Scientist: The target is a DUF2147 domain-containing protein from Acinetobacter: MKFKRILMGIISSTIACGVFAAPEWKIISKSDNGFIFFLDTNSVTNVSEVGYRQNKQFWVKELVVDDLEQDGLGVGDYRLNLLWINCSDDTFGGKAIAEYKKQKNGTFKHESYDSRSGYEVRMDPIIPGSVGESFVSHVCP

The starting antibody Fv, heavy (HC) and light (LC) chains each numbered sequentially, is: VH: EVQLVESGGGLVQPGGSLRLSCAASGFTLSGYAMSWVRQAPGKGLEWVSLIINEFFTSYADSVKGRFIISRDNSKNTLYLQMNSLRAEDTAVYYCARRGKGRAFDVWGQGTTVTVSS VL: DIQLTQSPSFLSASVGDRVTITCRASQGVGNLLAWYQQKPGKAPKLLIYGASNLQSGVPSRFSGSGSGTEFKLTISSLQPEDFATYYCQQVSIGQPPTFGQGTRLEIK

Computed backbone of the complex, before any changes:
């Protein structure tokens, strides 16, 4: 299947199949350091990789809303994070991350992508008061 | 001017701990992936750790479970917490910014860590 | 992990010479390879990114080539300031970004 195309923002499928739902972004947190976090509520699913099926996975958009005049990510740019969560022990980790820069014409350019094998995903405890609590409340039953 | 300045190196006993800092100026640290790279005396470069954001960090096998990369965006500063230090961790530690082509385009001057009895 | 092996490990050459340093990867890395120069007591300096792209401010006598598993750094006419140690680095997605062992280039 063409999961790597999702990371390049190619979620559009041919009409009839409905194989992939369009993102439905819901604000789940605002950080003090200039980011707004959105959950794609249509992306929540069980991990299919053998050995990790106890985890759920989901996409989180990390939108820059407060920034300085630099070449890196600035206001209007975003990261897409593919996260894993274990709802049984309230741990989570990053599986993949992609970065996008807003262009003058309003479109977005894919800038970078990083991913790791399931065994490399470090599952850390959710810290109270962190954005991680929002993941649990929206993703876990 | 884009600059990285490391600090916090020193002499420490085996089993001890040390926290390195890397102050960034001329750019917003949270907009880039950042890395630690070390170099033992007379040896080559060894990648240590990378942070893209709080959800995506990675480590060389030689330091997993002992070292923790982090950053404080309000201080524009990268950190490396080093625990359970060993003699083979003796090195100059550089922080580096990942740029075009995923290459490290900005480096600090390095800070020296010596792990000795 | 992807191992990078540089050859030669040590090279003696004269000013004006053309030198080539080879980096071989244990598995394919596409074009995700960088070259660095390091002088004693100094931090590494990026020369080449993406196998063949010259970093801003690097003299045009430096060039990179290759893809997949074999890469070369070439200095077309060696200058006195080029005597240093050179490192390749692979930066493949999903892999630790490992370095080669280094090539020390000295004046003959």
């Amino acid at each position: 299947m063409k999961f790597k195309r999702i990371l390049m923002g190619i979620i559009s499928s041919t009409i009839a199949c409905g194989v992939f739902a369009a993102p439905e972004w819901k604000i789940i947190s605002k950080s003090d350091n200039g980011f707004i976090f959105f959950l794609d509520t249509n992306s929540v699913t069980n991990v299919s990789e053998v050995g990790y099926r106890q985890n759920k996975q989901f996409w989180v958009k990390e939108l820059v809303v407060d920034d300085l005049e630099q070449d890196g990510l600035g206001v209007g740019d975003y990261r897409l994070n593919l996260l894993w969560i274990n709802c049984s022990d309230d741990t989570f980790g990053g599986k993949a991350i992609a970065e996008y820069k807003k262009q003058k014409n309003g479109t977005f350019k894919h800038e970078s992508y990083d991913s790791r094998s399931g065994y490399e995903v470090r599952m850390d405890p959710i810290i109270p008061g962190s954005v991680g609590e929002s993941f649990v409340s929206h993703v876990c039953p | 001017e884009v600059q990285l300045v490391e600090s916090g190196g020193g002499l420490v006993q085996p089993g001890g701990s040390l926290r390195l800092s890397c102050a960034a100026s001329g750019f917003t640290l949270s907009g880039y992936a950042m890395s630690w790279v070390r170099q033992a005396p007379g040896k080559g470069l060894e990648w240590v750790s990378l942070i893209i954001n709080e959800f995506f960090t990675s480590y060389a096998d030689s330091v997993k479970g002992r070292f923790i990369i982090s950053r404080d965006n309000s201080k524009n500063t990268l950190y490396l917490q080093m625990n359970s230090l060993r003699a083979e961790d003796t090195a100059v530690y550089y922080c580096a910014r990942r740029g075009k082509g995923r290459a490290f385009d900005v480096w600090g001057q390095g800070t020296t860590v010596t792990v000795s009895s | 992990d992807i191992q990078l092996t540089q050859s030669p490990s040590f090279l003696s050459a004269s000013v004006g010479d053309r030198v080539t340093i080879t980096c071989r990867a244990s598995q394919g890395v596409g074009n995700l390879l960088a070259w660095y120069q390091q002088k004693p007591g100094k931090a590494p300096k990026l020369l080449i990114y993406g196998a063949s792209n010259l970093q801003s401010g690097v003299p045009s006598r430096f060039s990179g080539s290759g893809s997949g598993t074999e890469f070369k750094l070439t200095i077309s006419s060696l200058q006195p300031e080029d005597f240093a140690t050179y490192y390749c680095q692979q930066v493949s997605i999903g892999q630790p970004p490992t370095f080669g062992q280094g090539t020390r280039l000295e004046i003959k």

All structures here are modeled, and every binding effect is a prediction, not a measurement.

HC T57, in CDR-H2, hydrogen-bonds through its backbone to target R116. Where does the T57S variant land relative to the starting design?

Colleague: Below it in predicted binding. Serine keeps that bond, but the pose shifts and CDR-H1 loses hydrogen bonds to target G72, L73 and R79. The missing methyl may help shape CDR-H2.

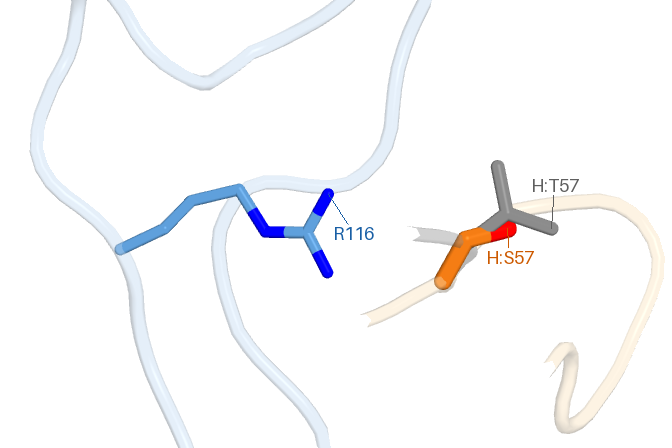
HC T57S beside target R116, with the old side chain gray, the new orange and target residues blue. Only one of the repeated predictions is pictured each time, with dashes for its possible hydrogen bonds; the text goes by what most predictions agree on, which may be fewer bonds.

Scientist: HC G26 grazes target Q70, while HC R102, in CDR-H3, bonds to target Y113's backbone and salt-bridges D114. With G26W and R102N, is binding tightened or loosened?

Colleague: Greatly loosened, by the look of the model. Neither new residue makes steady contact, and the pose moves. Leaving CDR-H3's contacts unreplaced probably hurts, though either replacement could be responsible.

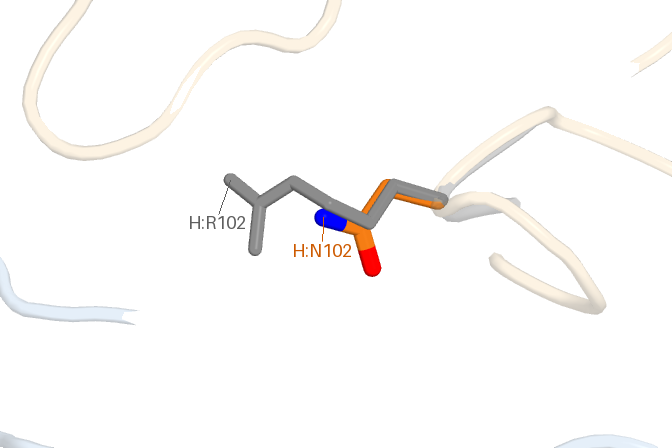
HC R102N, with the old binder laid onto the new pose and no target residue close enough to draw.

Scientist: HC F56 rests against target A96, I97 and D114 through R116. Is the F56N variant expected to bind less well?

Colleague: Yes, it is predicted to bind far less well, with no reliable pose. A small amide probably cannot cover that surface as the ring does.

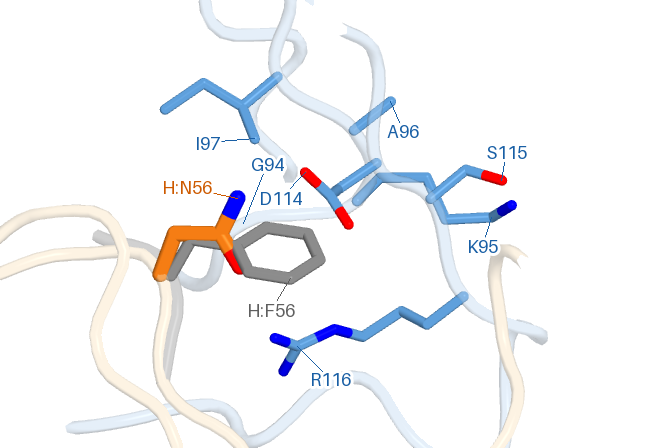
HC F56N laid onto the earlier pose, near target A96, I97 and D114 through R116.

Scientist: HC F27 only brushes target Q70. Would F27T tighten or loosen the grip?

Colleague: Loosen it, the prediction says. Threonine makes no steady contact, and CDR-H1's bonds to target G72, L73 and R79 vanish as the pose shifts. The ring may brace the loop internally.

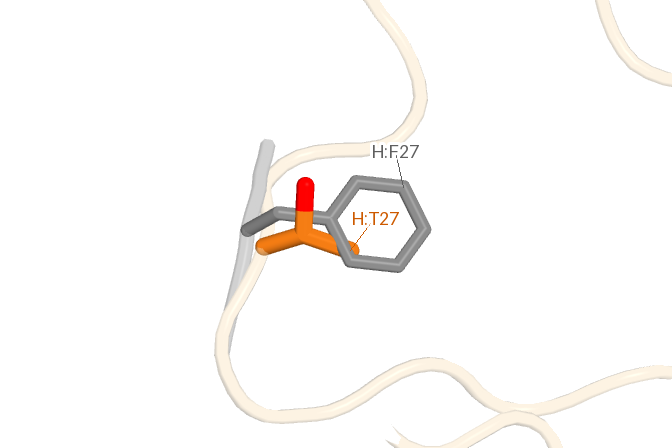
HC F27T, with the old binder laid onto the new pose and no target residue within drawing range.

Scientist: HC F55 nestles among target F37, N81, L83, F92, V131 and F135, bonding backbone to backbone with G94. Judge F55A: does binding drop?

Colleague: Yes, predicted binding drops sharply. The backbone bond survives, but alanine packs only against target F92, presumably leaving a largely hydrophobic pocket unfilled.

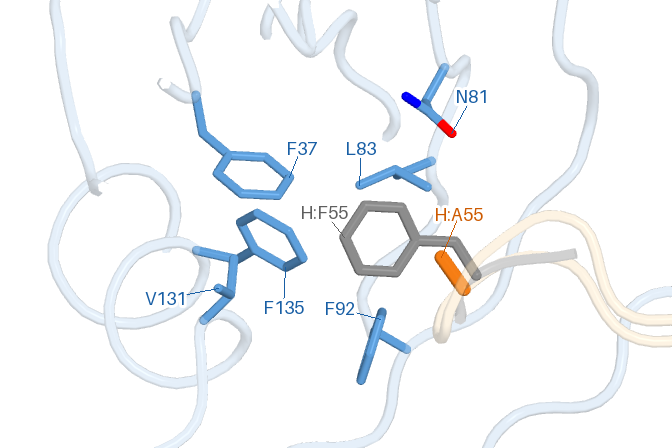
HC F55A among target F37, N81, L83, F92, V131 and F135.

Scientist: HC Y32 lies against target D71 and G72, bonding to G72's backbone, and HC I52 touches target I97 and D114. Where does Y32P with I52V land?

Colleague: Far below the incumbent, still the starting design, in predicted binding. Proline scarcely reaches target D71, valine keeps only I97, and HC G31 loses its bond to target L73. Both sites give up contact, so neither is singled out.

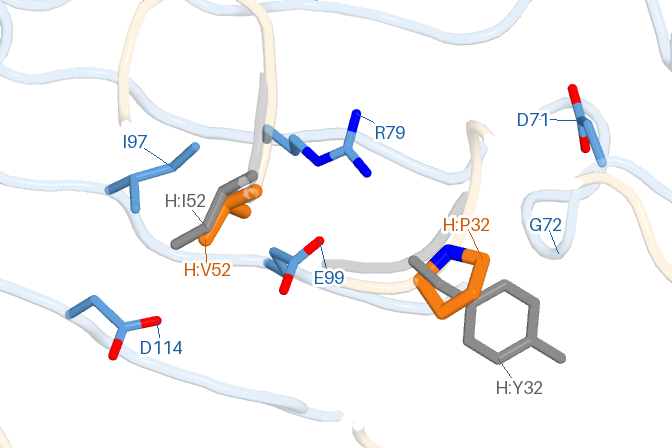
HC Y32P and I52V near target D71, G72, I97 and D114.

Scientist: HC F56 covers the target's A96 and I97 patch, and LC L32 has no steady contact. With F56Y and L32R, is binding tightened or loosened?

Colleague: Much loosened, judging by the model, which finds no dependable pose. The added hydroxyl may fit that patch poorly, but the arginine could also be responsible.

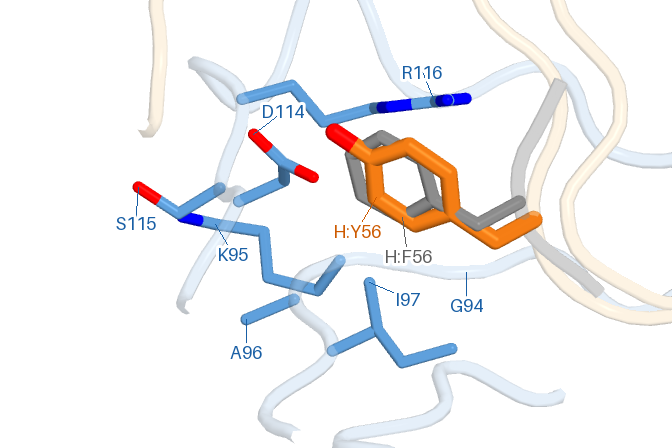
HC F56Y near target A96, I97 and D114 through R116.

Scientist: HC F27 skims target Q70, and HC Y32 packs against and bonds to target G72. Is the variant with F27Y and Y32F expected to bind less well than the incumbent?

Colleague: No, comparable binding is predicted, so the incumbent stays. HC F32 still touches target D71 and G72, suggesting the hydroxyl's bond is dispensable. HC Y27 makes no steady contact but retains a potentially supporting ring.

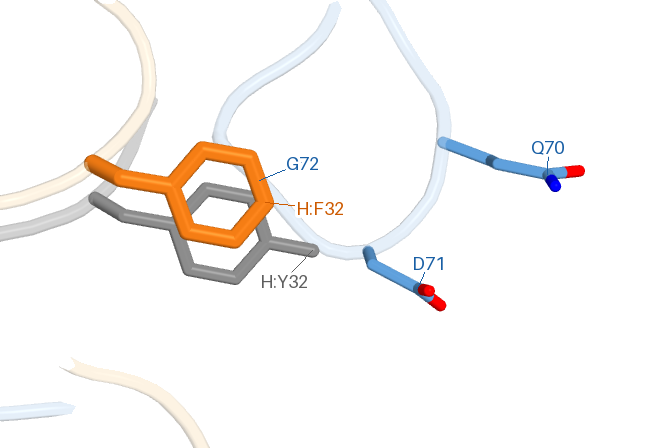
HC Y32F beside target Q70, D71 and G72.

Scientist: HC F55 fills the pocket around target F92 and bonds to G94. Would F55P tighten or loosen the grip?

Colleague: Loosen it drastically, in a prediction with no trustworthy pose. Proline lacks both the aromatic ring and a backbone NH, so it probably compromises pocket filling and backbone pairing.

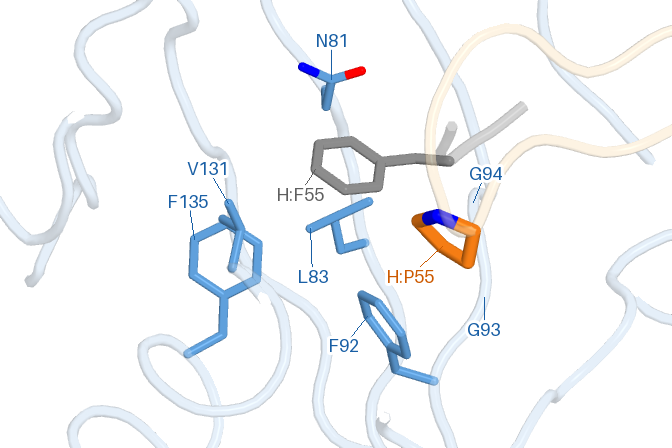
HC F55P near target L83, F92, G94, V131 and F135.

Scientist: HC G31 bonds to target L73's backbone, and HC R102 holds target Y113 and D114. Judge G31R with R102Y: does binding drop?

Colleague: No, predicted binding climbs, making this the incumbent. In a shifted pose, HC R31 salt-bridges target D66 and D71, bonds to the N33 and D66 backbones, and packs against F35, E69 and L73. HC Y102 touches and hydrogen-bonds target E111. A long, positive side chain plausibly suits that acidic loop, though the pair shares the credit.

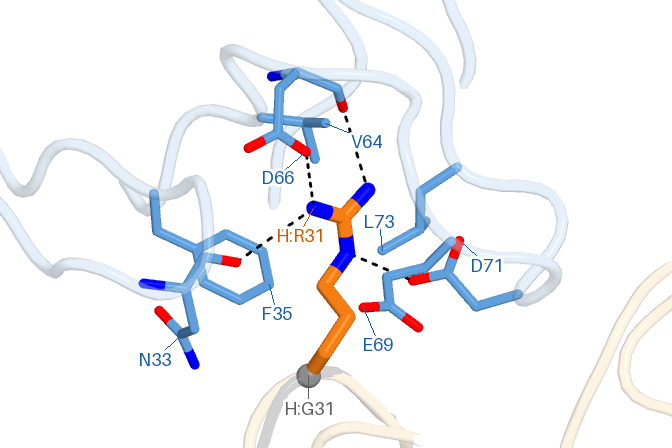
HC G31R near target N33, F35, D66, E69, D71 and L73, with the old binder laid onto the new pose.

Scientist: LC Q95, in CDR-L3, has no steady target contact. Where does Q95K land relative to the incumbent?

Colleague: Above it in predicted binding, so it carries forward. The lysine rests against target D114. Opposite charges may help, although no salt bridge appears.

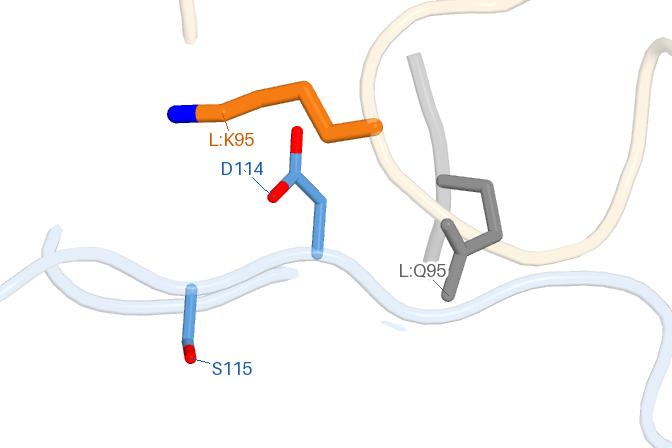
LC Q95K beside target D114 and S115.

Scientist: HC Y32 now packs along target E69 through D71, bonding to E69 and Q70, while LC L32 touches target E111. With Y32P and L32K, is binding tightened or loosened?

Colleague: Tightened, by the look of the model, and both are kept. LC K32 salt-bridges target E111, despite nearby K109. Proline makes little contact, but HC T28 gains bonds to target E69. Since Y32P also appeared in a variant predicted to be much weaker, its effect may depend on context, or the lysine may compensate.

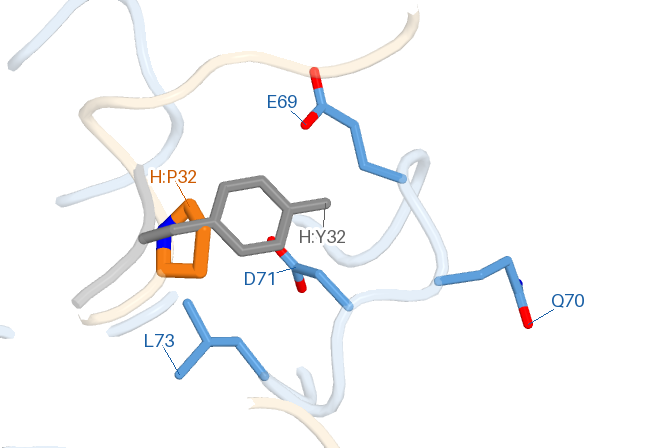
HC Y32P near target E69, Q70, D71 and L73.

Scientist: HC T28 bonds to target E69 through both backbone and side chain. Is the T28I variant expected to bind less well than the incumbent?

Colleague: No, similar binding is predicted, and threonine stays. Isoleucine keeps the backbone bond and leans on target E69, perhaps offsetting the lost hydroxyl.

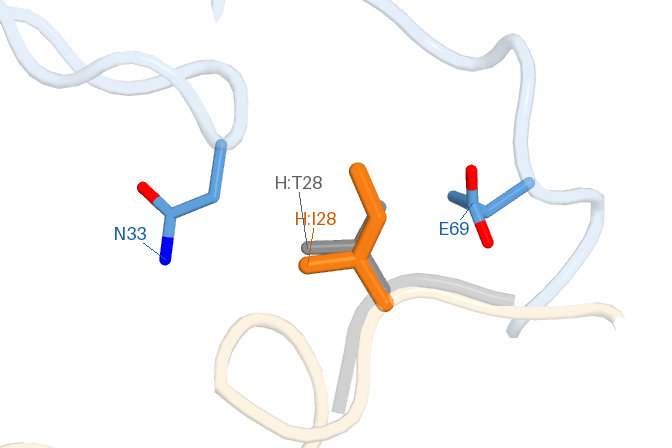
HC T28I beside target N33 and E69.

Scientist: HC R31 pairs with target D66 and D71, and HC Y102 touches target E111. Would R31G with Y102R tighten or loosen the grip?

Colleague: Loosen it greatly, by prediction. Glycine makes only a backbone bond to target R79, and HC R102 contacts target S112. The lost salt bridges are a likely cause, but these positions again change together.

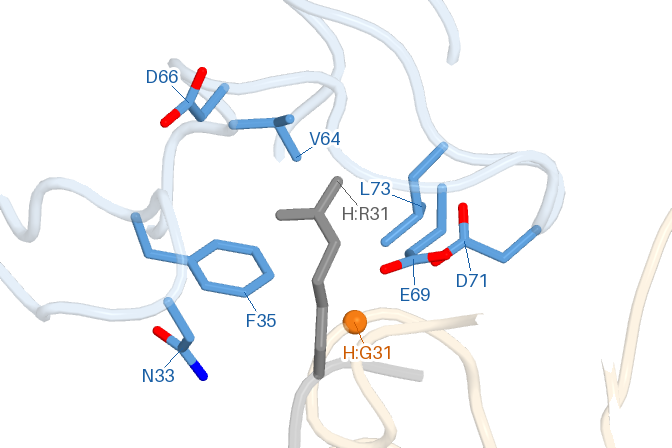
HC R31G near target N33, F35, D66, D71 and L73.

Scientist: HC R31 salt-bridges target D66 and D71, and HC R98 salt-bridges target E99 close to positively charged R79. Judge R31D with R98N: does binding drop?

Colleague: Yes, predicted binding falls steeply, and no convincing pose emerges. Aspartate would probably repel the acidic loop, while asparagine cannot form a salt bridge. Their shares are unresolved.

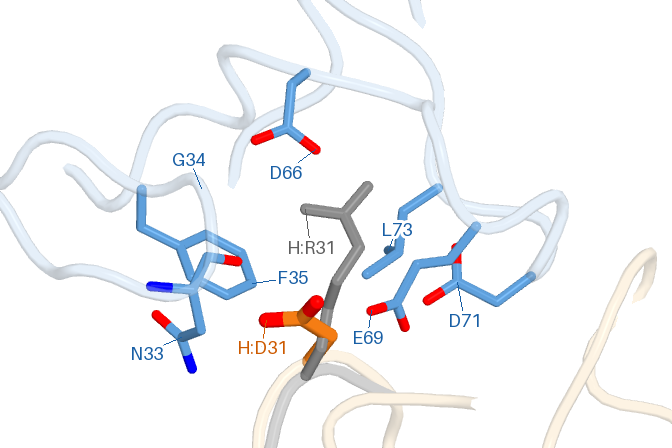
HC R31D laid onto the earlier pose, near target D66, E69 and D71.

Scientist: HC S30 bonds to target N33 through backbone and side chain. Where does S30V land?

Colleague: On par in predicted binding, so serine stays. Valine only grazes target N33, suggesting those bonds add little.

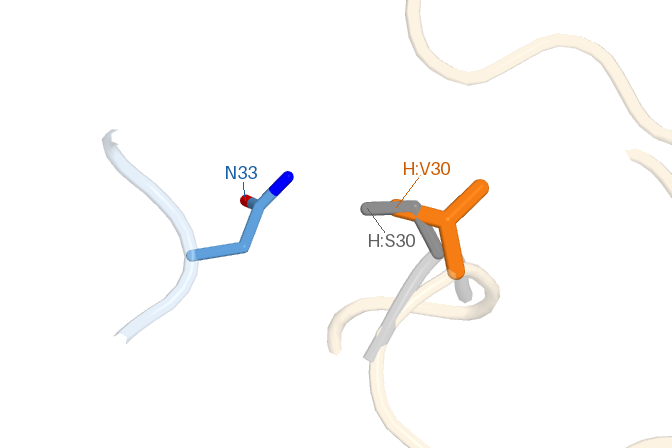
HC S30V beside target N33.

Scientist: Which design is best overall?

Colleague: The one with HC G31R, Y32P and R102Y plus LC L32K and Q95K, confidently posed and predicted to bind far better than the start: VH: EVQLVESGGGLVQPGGSLRLSCAASGFTLSRPAMSWVRQAPGKGLEWVSLIINEFFTSYADSVKGRFIISRDNSKNTLYLQMNSLRAEDTAVYYCARRGKGYAFDVWGQGTTVTVSS VL: DIQLTQSPSFLSASVGDRVTITCRASQGVGNKLAWYQQKPGKAPKLLIYGASNLQSGVPSRFSGSGSGTEFKLTISSLQPEDFATYYCQQVSIGKPPTFGQGTRLEIK

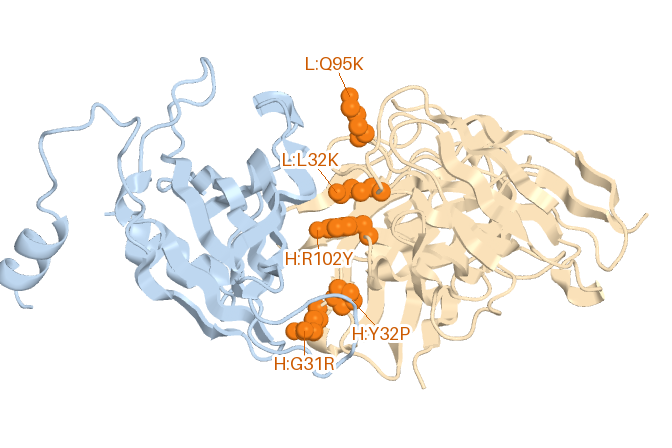
The final complex, target pale blue and binder pale orange, with side chains changed from the start as orange spheres.

Scientist: What does this target want from a binder?

Colleague: The predictions favor phenylalanine at HC 55, filling the pocket around target F92, and at HC 56, covering target A96 and I97. Around that core they favor positive side chains facing acidic target residues: HC R31 at D66 and D71, LC K95 at D114 and LC K32 at E111. HC Y102 also meets target E111, though it, HC R31 and LC K32 are never tested alone.

HC 28 and 30 appear tolerant, and HC 32 seems context-dependent. The predictions favor keeping an aromatic ring at HC 27 and threonine at HC 57. They disfavor shrinking either core phenylalanine and, on evidence from paired replacements, putting glycine or aspartate at HC 31.